Reading an antibody interface on a WYL domain-containing protein

The target is a WYL domain-containing protein from Bacteroidota, and the sequence used here may represent just one of its domains.

Target sequence: MPFNKEASIRYMIIDSCLTDRYKPFPSIFDLMEKCEVRLGKQFSVSTIQKDIKAMKEDEELGYMAPIRYSRSEDGYYYADENYTIKKVPLNSDEIESLEFAAGIL

The binder is an antibody Fv, whose starting sequence is: VH: QVQLQESGPGLVEPSGTLSLTCAVSGGSITDDDSMTWVRQTPGTGLEWIGEIYYDGKANYNPSLKSRVTISVDKSKNQFSLKLSSVIAADTAAYYCARFIFMELFTFYWGQGTLVTVSS VL: DIQMTQSPSSLSASVGDRVSITCRASQNIYELLNWYQQKPGKAPKLLINAATNLQSGVPSRVSGSGSGTDFTLTISSLQSEDFATYYCQQLKSTPFTFGQGTKVEIK

Here is the predicted structure of the unmutated complex.
Amino acid sequence: MPFNKEASIRYMIIDSCLTDRYKPFPSIFDLMEKCEVRLGKQFSVSTIQKDIKAMKEDEELGYMAPIRYSRSEDGYYYADENYTIKKVPLNSDEIESLEFAAGIL
Amino acid sequence: QVQLQESGPGLVEPSGTLSLTCAVSGGSITDDDSMTWVRQTPGTGLEWIGEIYYDGKANYNPSLKSRVTISVDKSKNQFSLKLSSVIAADTAAYYCARFIFMELFTFYWGQGTLVTVSS
Amino acid sequence: DIQMTQSPSSLSASVGDRVSITCRASQNIYELLNWYQQKPGKAPKLLINAATNLQSGVPSRVSGSGSGTDFTLTISSLQSEDFATYYCQQLKSTPFTFGQGTKVEIK
């Protein structure tokens, strides 16, 4: 399976938004904005929704993240409040590259 | 598979209250959804009336807000529409629908029911 | 409220024609736009969501394009089953408003 470095960086940025205790329920637009700021380019709504679907369901990716959407809050959340994709093992090159590019550590 | 079916009186007197029920089968209302009412008046097209969320909060079209109430009965897997003080312009086909944001903004529509406001 | 303006209001066409229907939003709605087909006495049928995503079972002659404020539904070779009324709907913010419709009629 080819590794998509840009998408993997977006996954880390999305995870940082979903684990931010000070700004719960980030909207689709909050996620788009954060990705734009960190990566210096605009991303479509469809791109971010596809990223979220991959984080939830892509067995090759392996996150199987418990991402839910609250219609009343108009925002995303992890159903498991302690979840982060940082706990999912990646090879050392992928982890180092993603953490550096995302500025998350 | 999820199905939606509207029911209620097809004829309502002016100044009365239009009251409709939407039965949901093949699945349950969840916090990923909103349950929605849309109407279509002859010659004016489609109008979003409002939605209700799993937590019981509702959001209404400002044009109808003073006259509309949407409610949910989770135990019966049903939601309802009440529109008060009806006039002839409220004659329309009324649809219930399920909106799913995470499915690329998909609406699943019921079959619709015609309600006539006539003296 | 976000106003959705469709054009034309109606058009006449023959089987095999290419037709295009446009929808303009009063403000940026990104790609948060759905297209519907409706035949008399029936509920609207979702054809395209998120401006370009073709629904399962919808023929490939139907396509959507655009983002921001200007959107187009195109039927590349009109068939007899395509004579209907078409609506756009914005999903950026509530109320989720619709265009006024475009009736596609047999010439």

The site combines helical residues, including Ile28, Phe29, Val45 and Gln49, with strand residues such as Tyr69, Tyr76 and Tyr77 and loop residues such as Arg71 and Ser72. Target residues carry no prefix, while H: and L: mark the antibody's heavy and light chains, each numbered sequentially. All structures and binding outcomes here are computed predictions, not measurements. Each mutant is made from, and compared with, the working design, meaning the best so far.

1. Problem: What do H:Asp31Glu in CDR-H1 and H:Met102Glu in CDR-H3 do together? Solution: They are predicted to strengthen binding, and both enter the working design. H:31 gives up its salt bridge with Arg68 but packs against Ser70 and Tyr77, keeping its hydrogen bonds to Tyr77 and the Arg71 backbone. H:102 leaves Lys56, stays against Tyr69 and Tyr76, and gains a hydrogen bond to Tyr76. Glutamate may suit these tyrosines by offering both methylenes and a polar tip, though neither replacement can be credited alone.

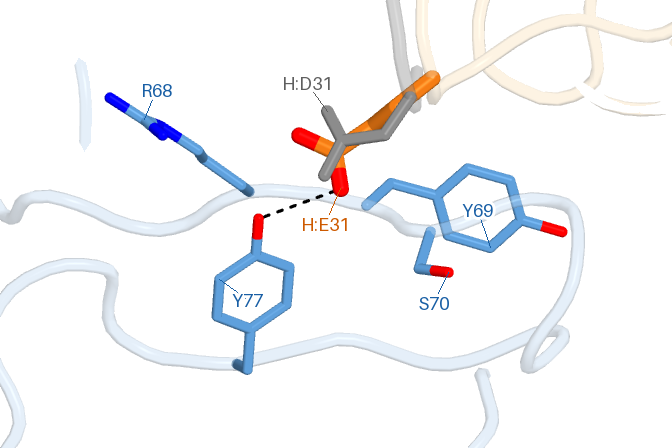
H:Asp31Glu beside Arg68, Tyr69, Ser70 and Tyr77, with the old side chain gray, the new one orange and the target blue. In every panel, a dashed line is a polar contact in that particular model; the text counts only contacts that most of the models share.

2. Problem: How does the antibody fare with H:Asp55Tyr in CDR-H2 and H:Phe99Tyr in CDR-H3? Solution: Predicted affinity decreases sharply, and the pair is discarded. H:Asp55 originally hydrogen-bonds to Ser72, and H:Phe99 lies against Arg71. The mutant cannot be placed reliably on the target, so its contacts are unknown and either tyrosine could be responsible.

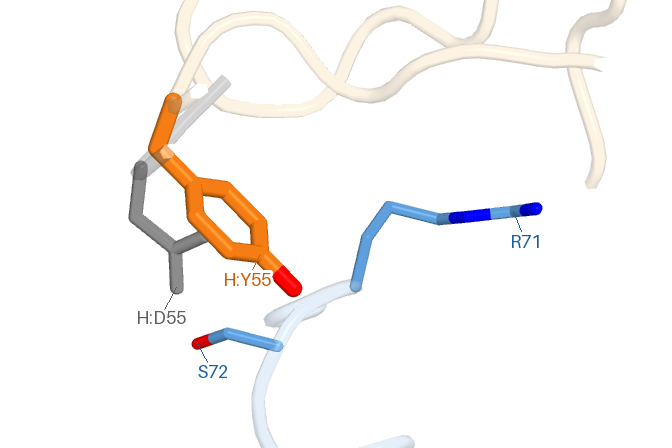
H:Asp55Tyr with target residues Arg71 and Ser72.

3. Problem: What follows from H:Tyr53Thr in CDR-H2? Solution: Predicted binding is essentially unchanged, so the working design stands. Threonine touches Arg71 and Ser72 just as tyrosine does, and nearby H:Lys57 gains a hydrogen bond to the Ser72 backbone. An aromatic ring appears dispensable here.

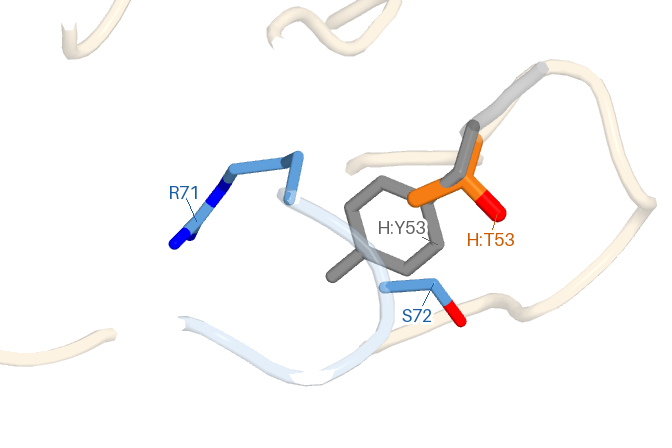
H:Tyr53Thr with Arg71 and Ser72.

4. Problem: What is the effect of H:Asp55Glu with L:Thr94His in CDR-L3? Solution: The pair is predicted to destabilize the complex greatly and is dropped. Yet H:55 keeps its hydrogen bond to Ser72, and L:94 only grazes Arg71 before and after. H:Glu31 loses its packing against Tyr77, but these modest differences do not explain so large a decline.

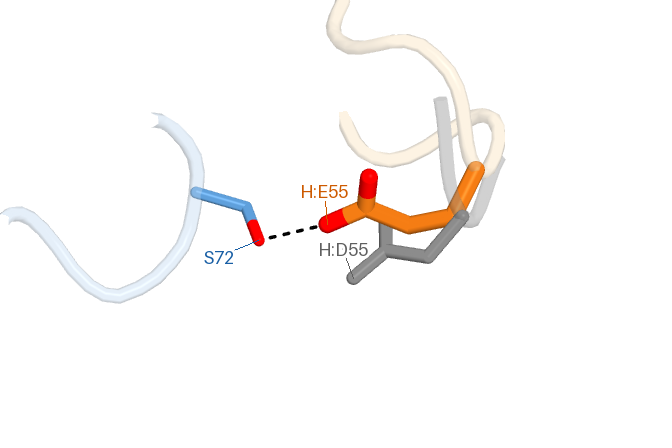
H:Asp55Glu with Ser72.

5. Problem: What happens with H:Phe101Val in CDR-H3? Solution: Predicted affinity increases, and valine joins the working design. Phenylalanine rests against Ile28 and Tyr69, whereas valine contacts Tyr69 and Arg71. The backbone hydrogen bond to Gln49 survives. This replacement is made alone, so the gain is its own; a compact, branched side chain probably fits better between Tyr69 and Arg71.

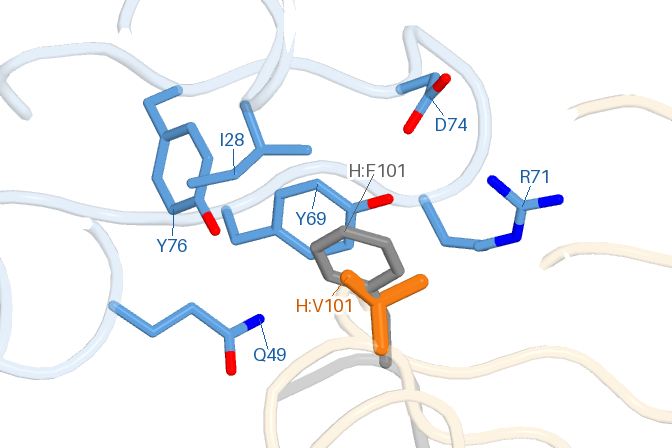
H:Phe101Val among Ile28, Gln49, Tyr69, Arg71, Asp74 and Tyr76.

6. Problem: How do H:Glu31Leu and H:Ser34Tyr in CDR-H1 combine with H:Tyr53Ser? Solution: They are predicted to impair binding severely and are set aside. Leucine at H:31 loses the hydrogen bonds to Arg71 and Tyr77 and merely brushes Tyr69, while serine at H:53 no longer reaches Ser72. H:Tyr34 adds Tyr69 packing and a hydrogen bond to the Arg71 backbone, but H:Phe99 loses contact with Arg71. The larger ring may displace the neighbors that normally surround this arginine.

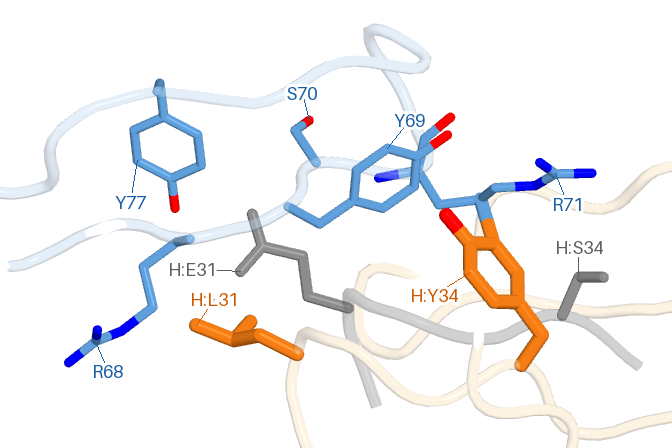
H:Glu31Leu and H:Ser34Tyr near Arg68, Tyr69, Ser70, Arg71 and Tyr77.

7. Problem: What does H:Phe99Asn do by itself? Solution: It is predicted to weaken binding greatly, so phenylalanine stays. The ring lies against Arg71, and with asparagine no dependable bound arrangement emerges. An aromatic face can pair favorably with arginine's flat, positive tip, an interaction that a small amide probably cannot replace.

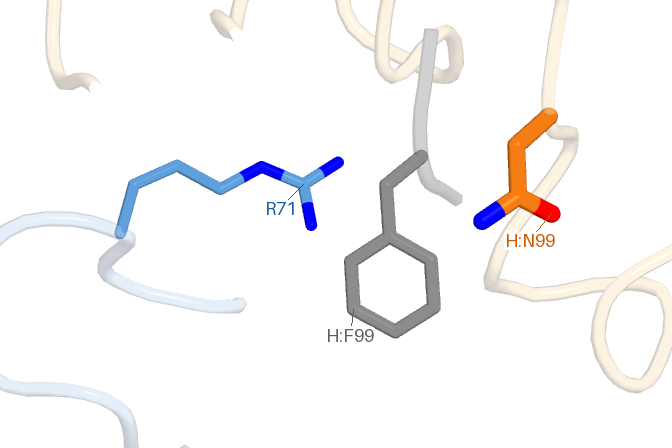
H:Phe99Asn with Arg71.

8. Problem: What comes of H:Asp33Ile in CDR-H1, H:Ile100Val in CDR-H3 and L:Glu31Asp in CDR-L1? Solution: The trio is predicted to stabilize the complex and is carried forward. H:33 still only skims Arg71, and H:100 makes no lasting target contact. The shorter L:Asp31 keeps its packing and hydrogen bond with Val45 but releases Ser44 and Ser46. Elsewhere, H:Leu104 gains Val45 packing and a backbone hydrogen bond to Gln49, and H:Phe105 reaches Ile28, while hydrogen bonds to Ser72 and Tyr76 disappear. Better seating of CDR-H3 on the helices may explain the gain, which cannot be assigned to one replacement.

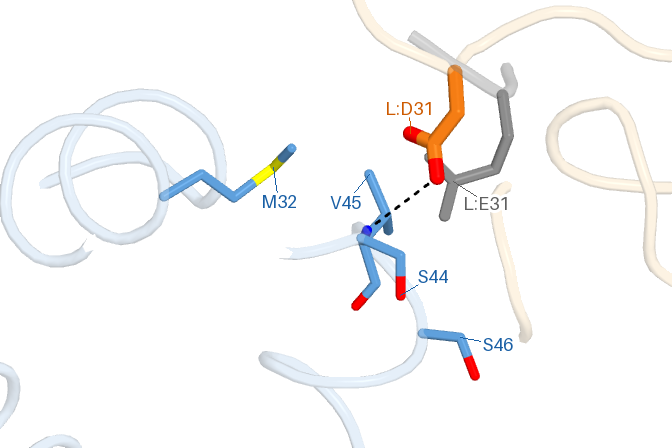
L:Glu31Asp near Met32, Ser44, Val45 and Ser46.

9. Problem: How does H:Tyr53Thr behave alongside H:Gly56Glu in CDR-H2? Solution: Predicted affinity holds about level, and neither is adopted. Threonine again preserves the contacts with Arg71 and Ser72, while H:56 has no consistent target partner either way. H:Asp55 regains its hydrogen bond to Ser72 without evident benefit.

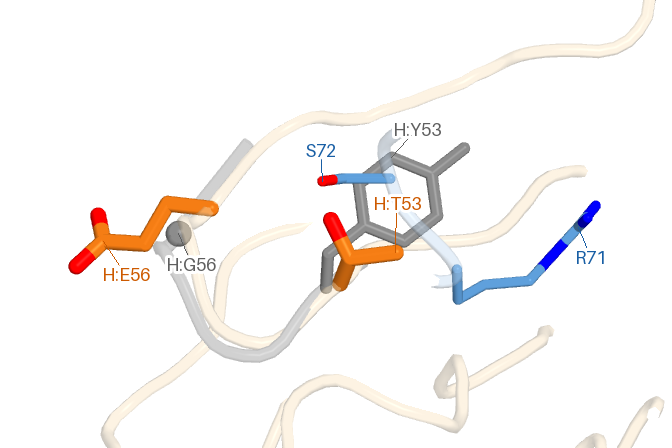
H:Tyr53Thr and H:Gly56Glu, shown with Arg71 and Ser72.

10. Problem: What results from H:Ile33Val with H:Val101Phe? Solution: They are predicted to weaken binding, and the working design is retained. H:33 remains marginal to Arg71. Phenylalanine at H:101 trades Arg71 for Ile28, while H:Phe105 loses Ile28 and H:Leu104 loses Val45. The two rings may compete for Ile28. This agrees with mutant 5, although a contribution from H:33 cannot be excluded.

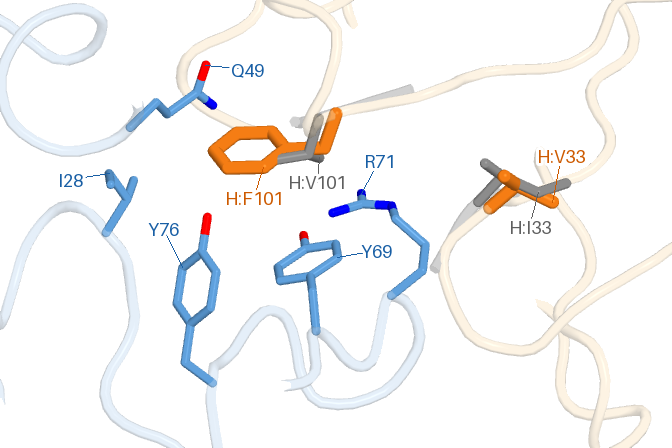
H:Val101Phe and H:Ile33Val, shown with Ile28, Gln49, Tyr69, Arg71 and Tyr76.

11. Problem: What does H:Ile29Phe in CDR-H1 change? Solution: Predicted binding stays much the same, and isoleucine remains. Neither side chain steadily touches the target, so the extra bulk adds no packing against it. The hydrogen bond from H:Asp55 to Ser72 returns, again with no clear reward.

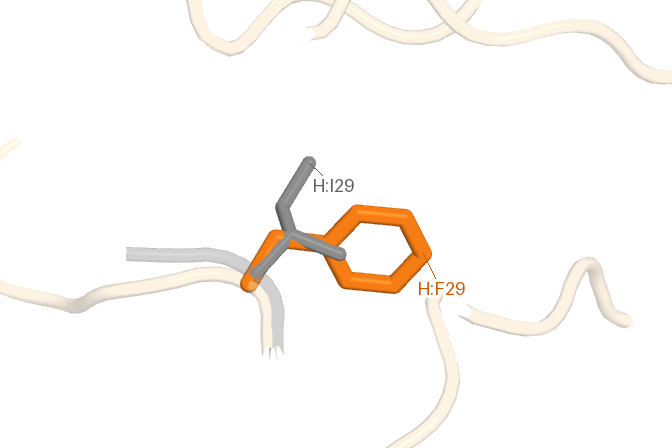
H:Ile29Phe, with no target residue close enough to draw.

12. Problem: What about H:Glu103Gln and H:Phe105Leu in CDR-H3, together with L:Phe96Val in CDR-L3? Solution: Predicted affinity hardly moves, and none is kept. H:103 stays at the fringe of Gln49, and L:96 loses a faint contact with Arg71. Leucine at H:105 holds Val45 but not Ile28, while L:Tyr30 switches its hydrogen bond from Glu33 to Glu36. A smaller hydrophobic side chain seems tolerable at H:105, at least in this combination.

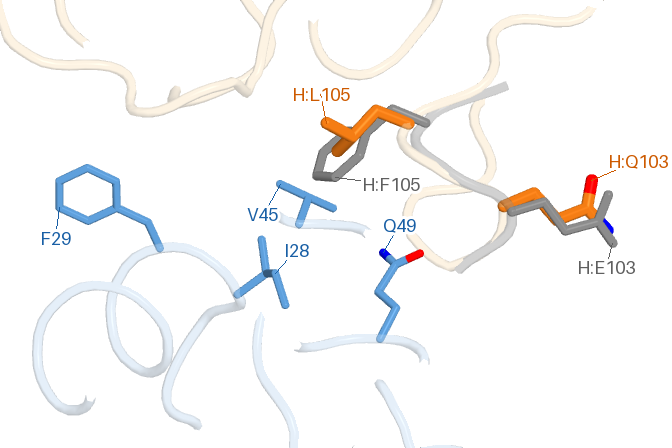
H:Phe105Leu and H:Glu103Gln near Ile28, Phe29, Val45 and Gln49.

13. Problem: How do H:Tyr53Ser, H:Val101Tyr and H:Phe105Ile act together? Solution: They are predicted to destabilize the complex markedly and are left behind. H:Ser53 loses Ser72. H:Tyr101 reaches Ile28 and Tyr76 but forfeits Arg71 and the backbone hydrogen bond to Gln49. H:Ile105 scarcely meets the helices, and H:Leu104 comes away from Val45 and Ser46. A bulky H:101 may unseat CDR-H3, though the three effects are not separable.

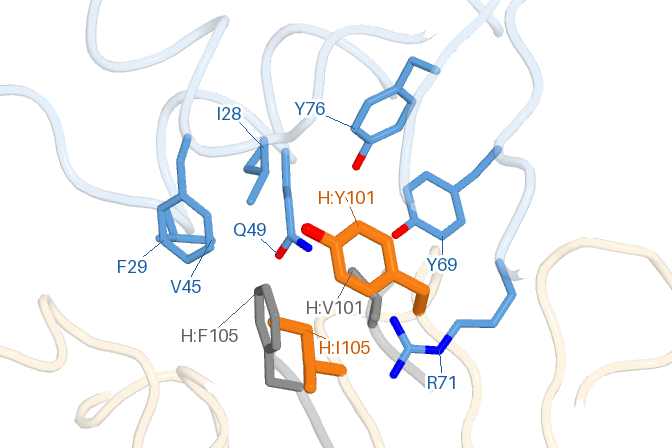
H:Val101Tyr and H:Phe105Ile among Ile28, Phe29, Val45, Gln49, Tyr69, Arg71 and Tyr76.

14. Problem: What is the outcome of H:Phe99Met with L:Leu32Arg in CDR-L1? Solution: Predicted affinity decreases steeply, so both are rejected. In the working design, H:Phe99 meets Arg71, and L:Leu32 sits against Phe29 and Val45. The mutant has no trustworthy placement. Removing the ring or bringing charge to a hydrophobic patch could each be costly.

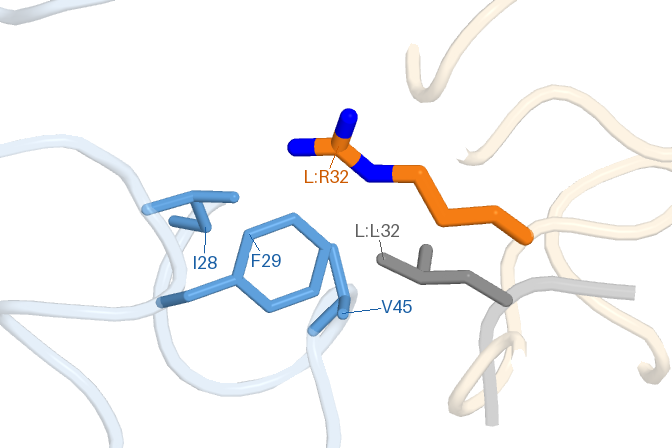
L:Leu32Arg near Ile28, Phe29 and Val45.

15. Problem: What happens when H:Glu31Thr and H:Phe99Trp accompany H:Glu51Asp in CDR-H2? Solution: The set is predicted to impair binding greatly and is not retained. All three original residues engage Arg71: H:Glu31 through its backbone, H:Glu51 by a salt bridge and H:Phe99 by packing. How the mutant would sit is unresolved. A shorter acid might fall short of the arginine, or a larger ring might crowd it.

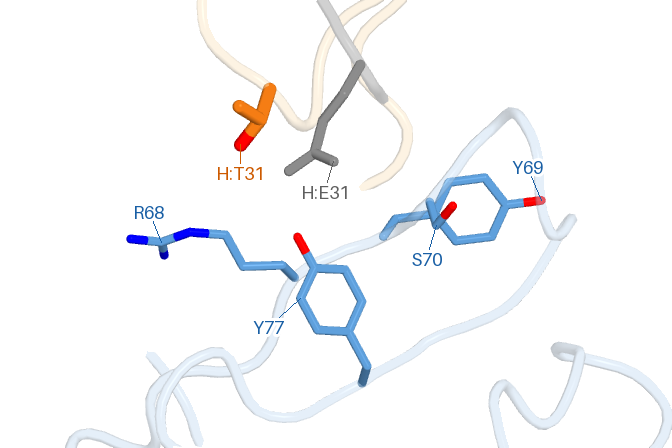
H:Glu31Thr near Arg68, Tyr69, Ser70 and Tyr77.

16. Problem: What do H:Tyr53Arg, L:Leu32His and H:Leu104Ser in CDR-H3 bring? Solution: They are predicted to weaken binding substantially, leaving the working design in place. H:Arg53 forms a salt bridge with Asp74 but puts positive charge next to Arg71. H:Ser104 loses leucine's packing on Val45 and Ser46 and its backbone hydrogen bond to Gln49. L:His32 keeps Phe29 and Val45. Repulsion and lost hydrophobic contact plausibly outweigh the new bridges, including one from H:Glu102 to Lys56.

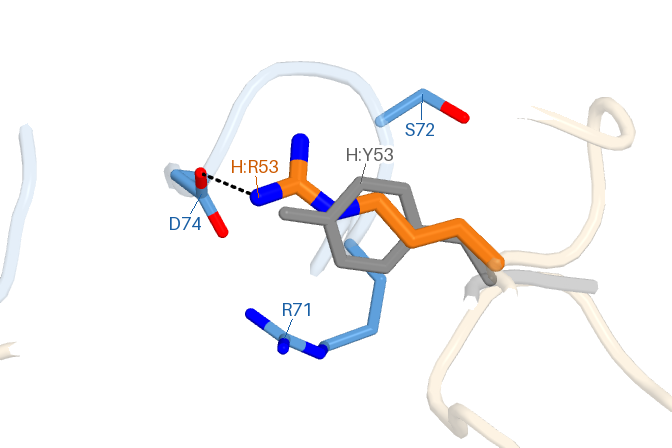
H:Tyr53Arg with Arg71, Ser72 and Asp74.

17. Problem: What difference does L:Lys92Arg in CDR-L3 make? Solution: Predicted binding is about equal, and lysine stays. Both long, positive side chains rest against Phe29, and arginine finds no additional partner.

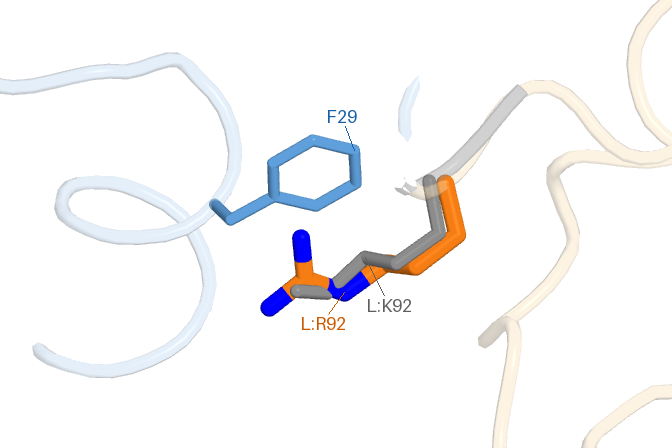
L:Lys92Arg with Phe29.

The best design overall is mutant 8, which carries H:Asp31Glu, H:Asp33Ile, H:Ile100Val, H:Phe101Val, H:Met102Glu and L:Glu31Asp. It is predicted to bind far more strongly than the starting antibody, with a confidently modelled interface.

Final sequence: VH: QVQLQESGPGLVEPSGTLSLTCAVSGGSITEDISMTWVRQTPGTGLEWIGEIYYDGKANYNPSLKSRVTISVDKSKNQFSLKLSSVIAADTAAYYCARFVVEELFTFYWGQGTLVTVSS VL: DIQMTQSPSSLSASVGDRVSITCRASQNIYDLLNWYQQKPGKAPKLLINAATNLQSGVPSRVSGSGSGTDFTLTISSLQSEDFATYYCQQLKSTPFTFGQGTKVEIK

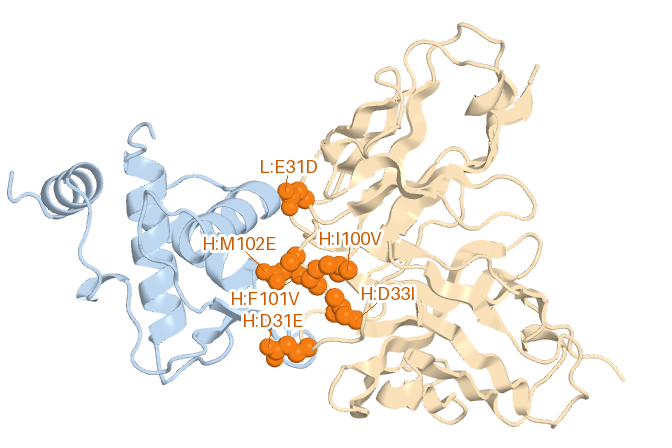
The final complex, with the target pale blue, the antibody pale orange and side chains that differ from the start as orange spheres.

What does this target want from a binder? The predictions favor surrounding Arg71 with phenylalanine at H:99, a salt-bridging glutamate at H:51 and compact valine at H:101. Beside it, H:53 accepts tyrosine or threonine. Glutamates at H:31 and H:102, favored as a pair, lie against Tyr77 and against Tyr69 and Tyr76, respectively.

On the helices, the predictions favor hydrophobic packing from H:Leu104, H:Phe105, L:Tyr30 and L:Leu32 across Ile28, Phe29 and Val45. Backbone hydrogen bonds from H:101 and H:104 to Gln49, and one from L:Asp31 to the Val45 backbone, complete that surface.

Above all, the predictions argue against replacing H:Phe99: every mutant that does so fares far worse, although only asparagine is tested alone. They also disfavor a large ring at H:101 and, on evidence from combined replacements only, positive charge beside Arg71 or a small polar residue at H:104. An added hydrogen bond or salt bridge is no guarantee of better predicted binding.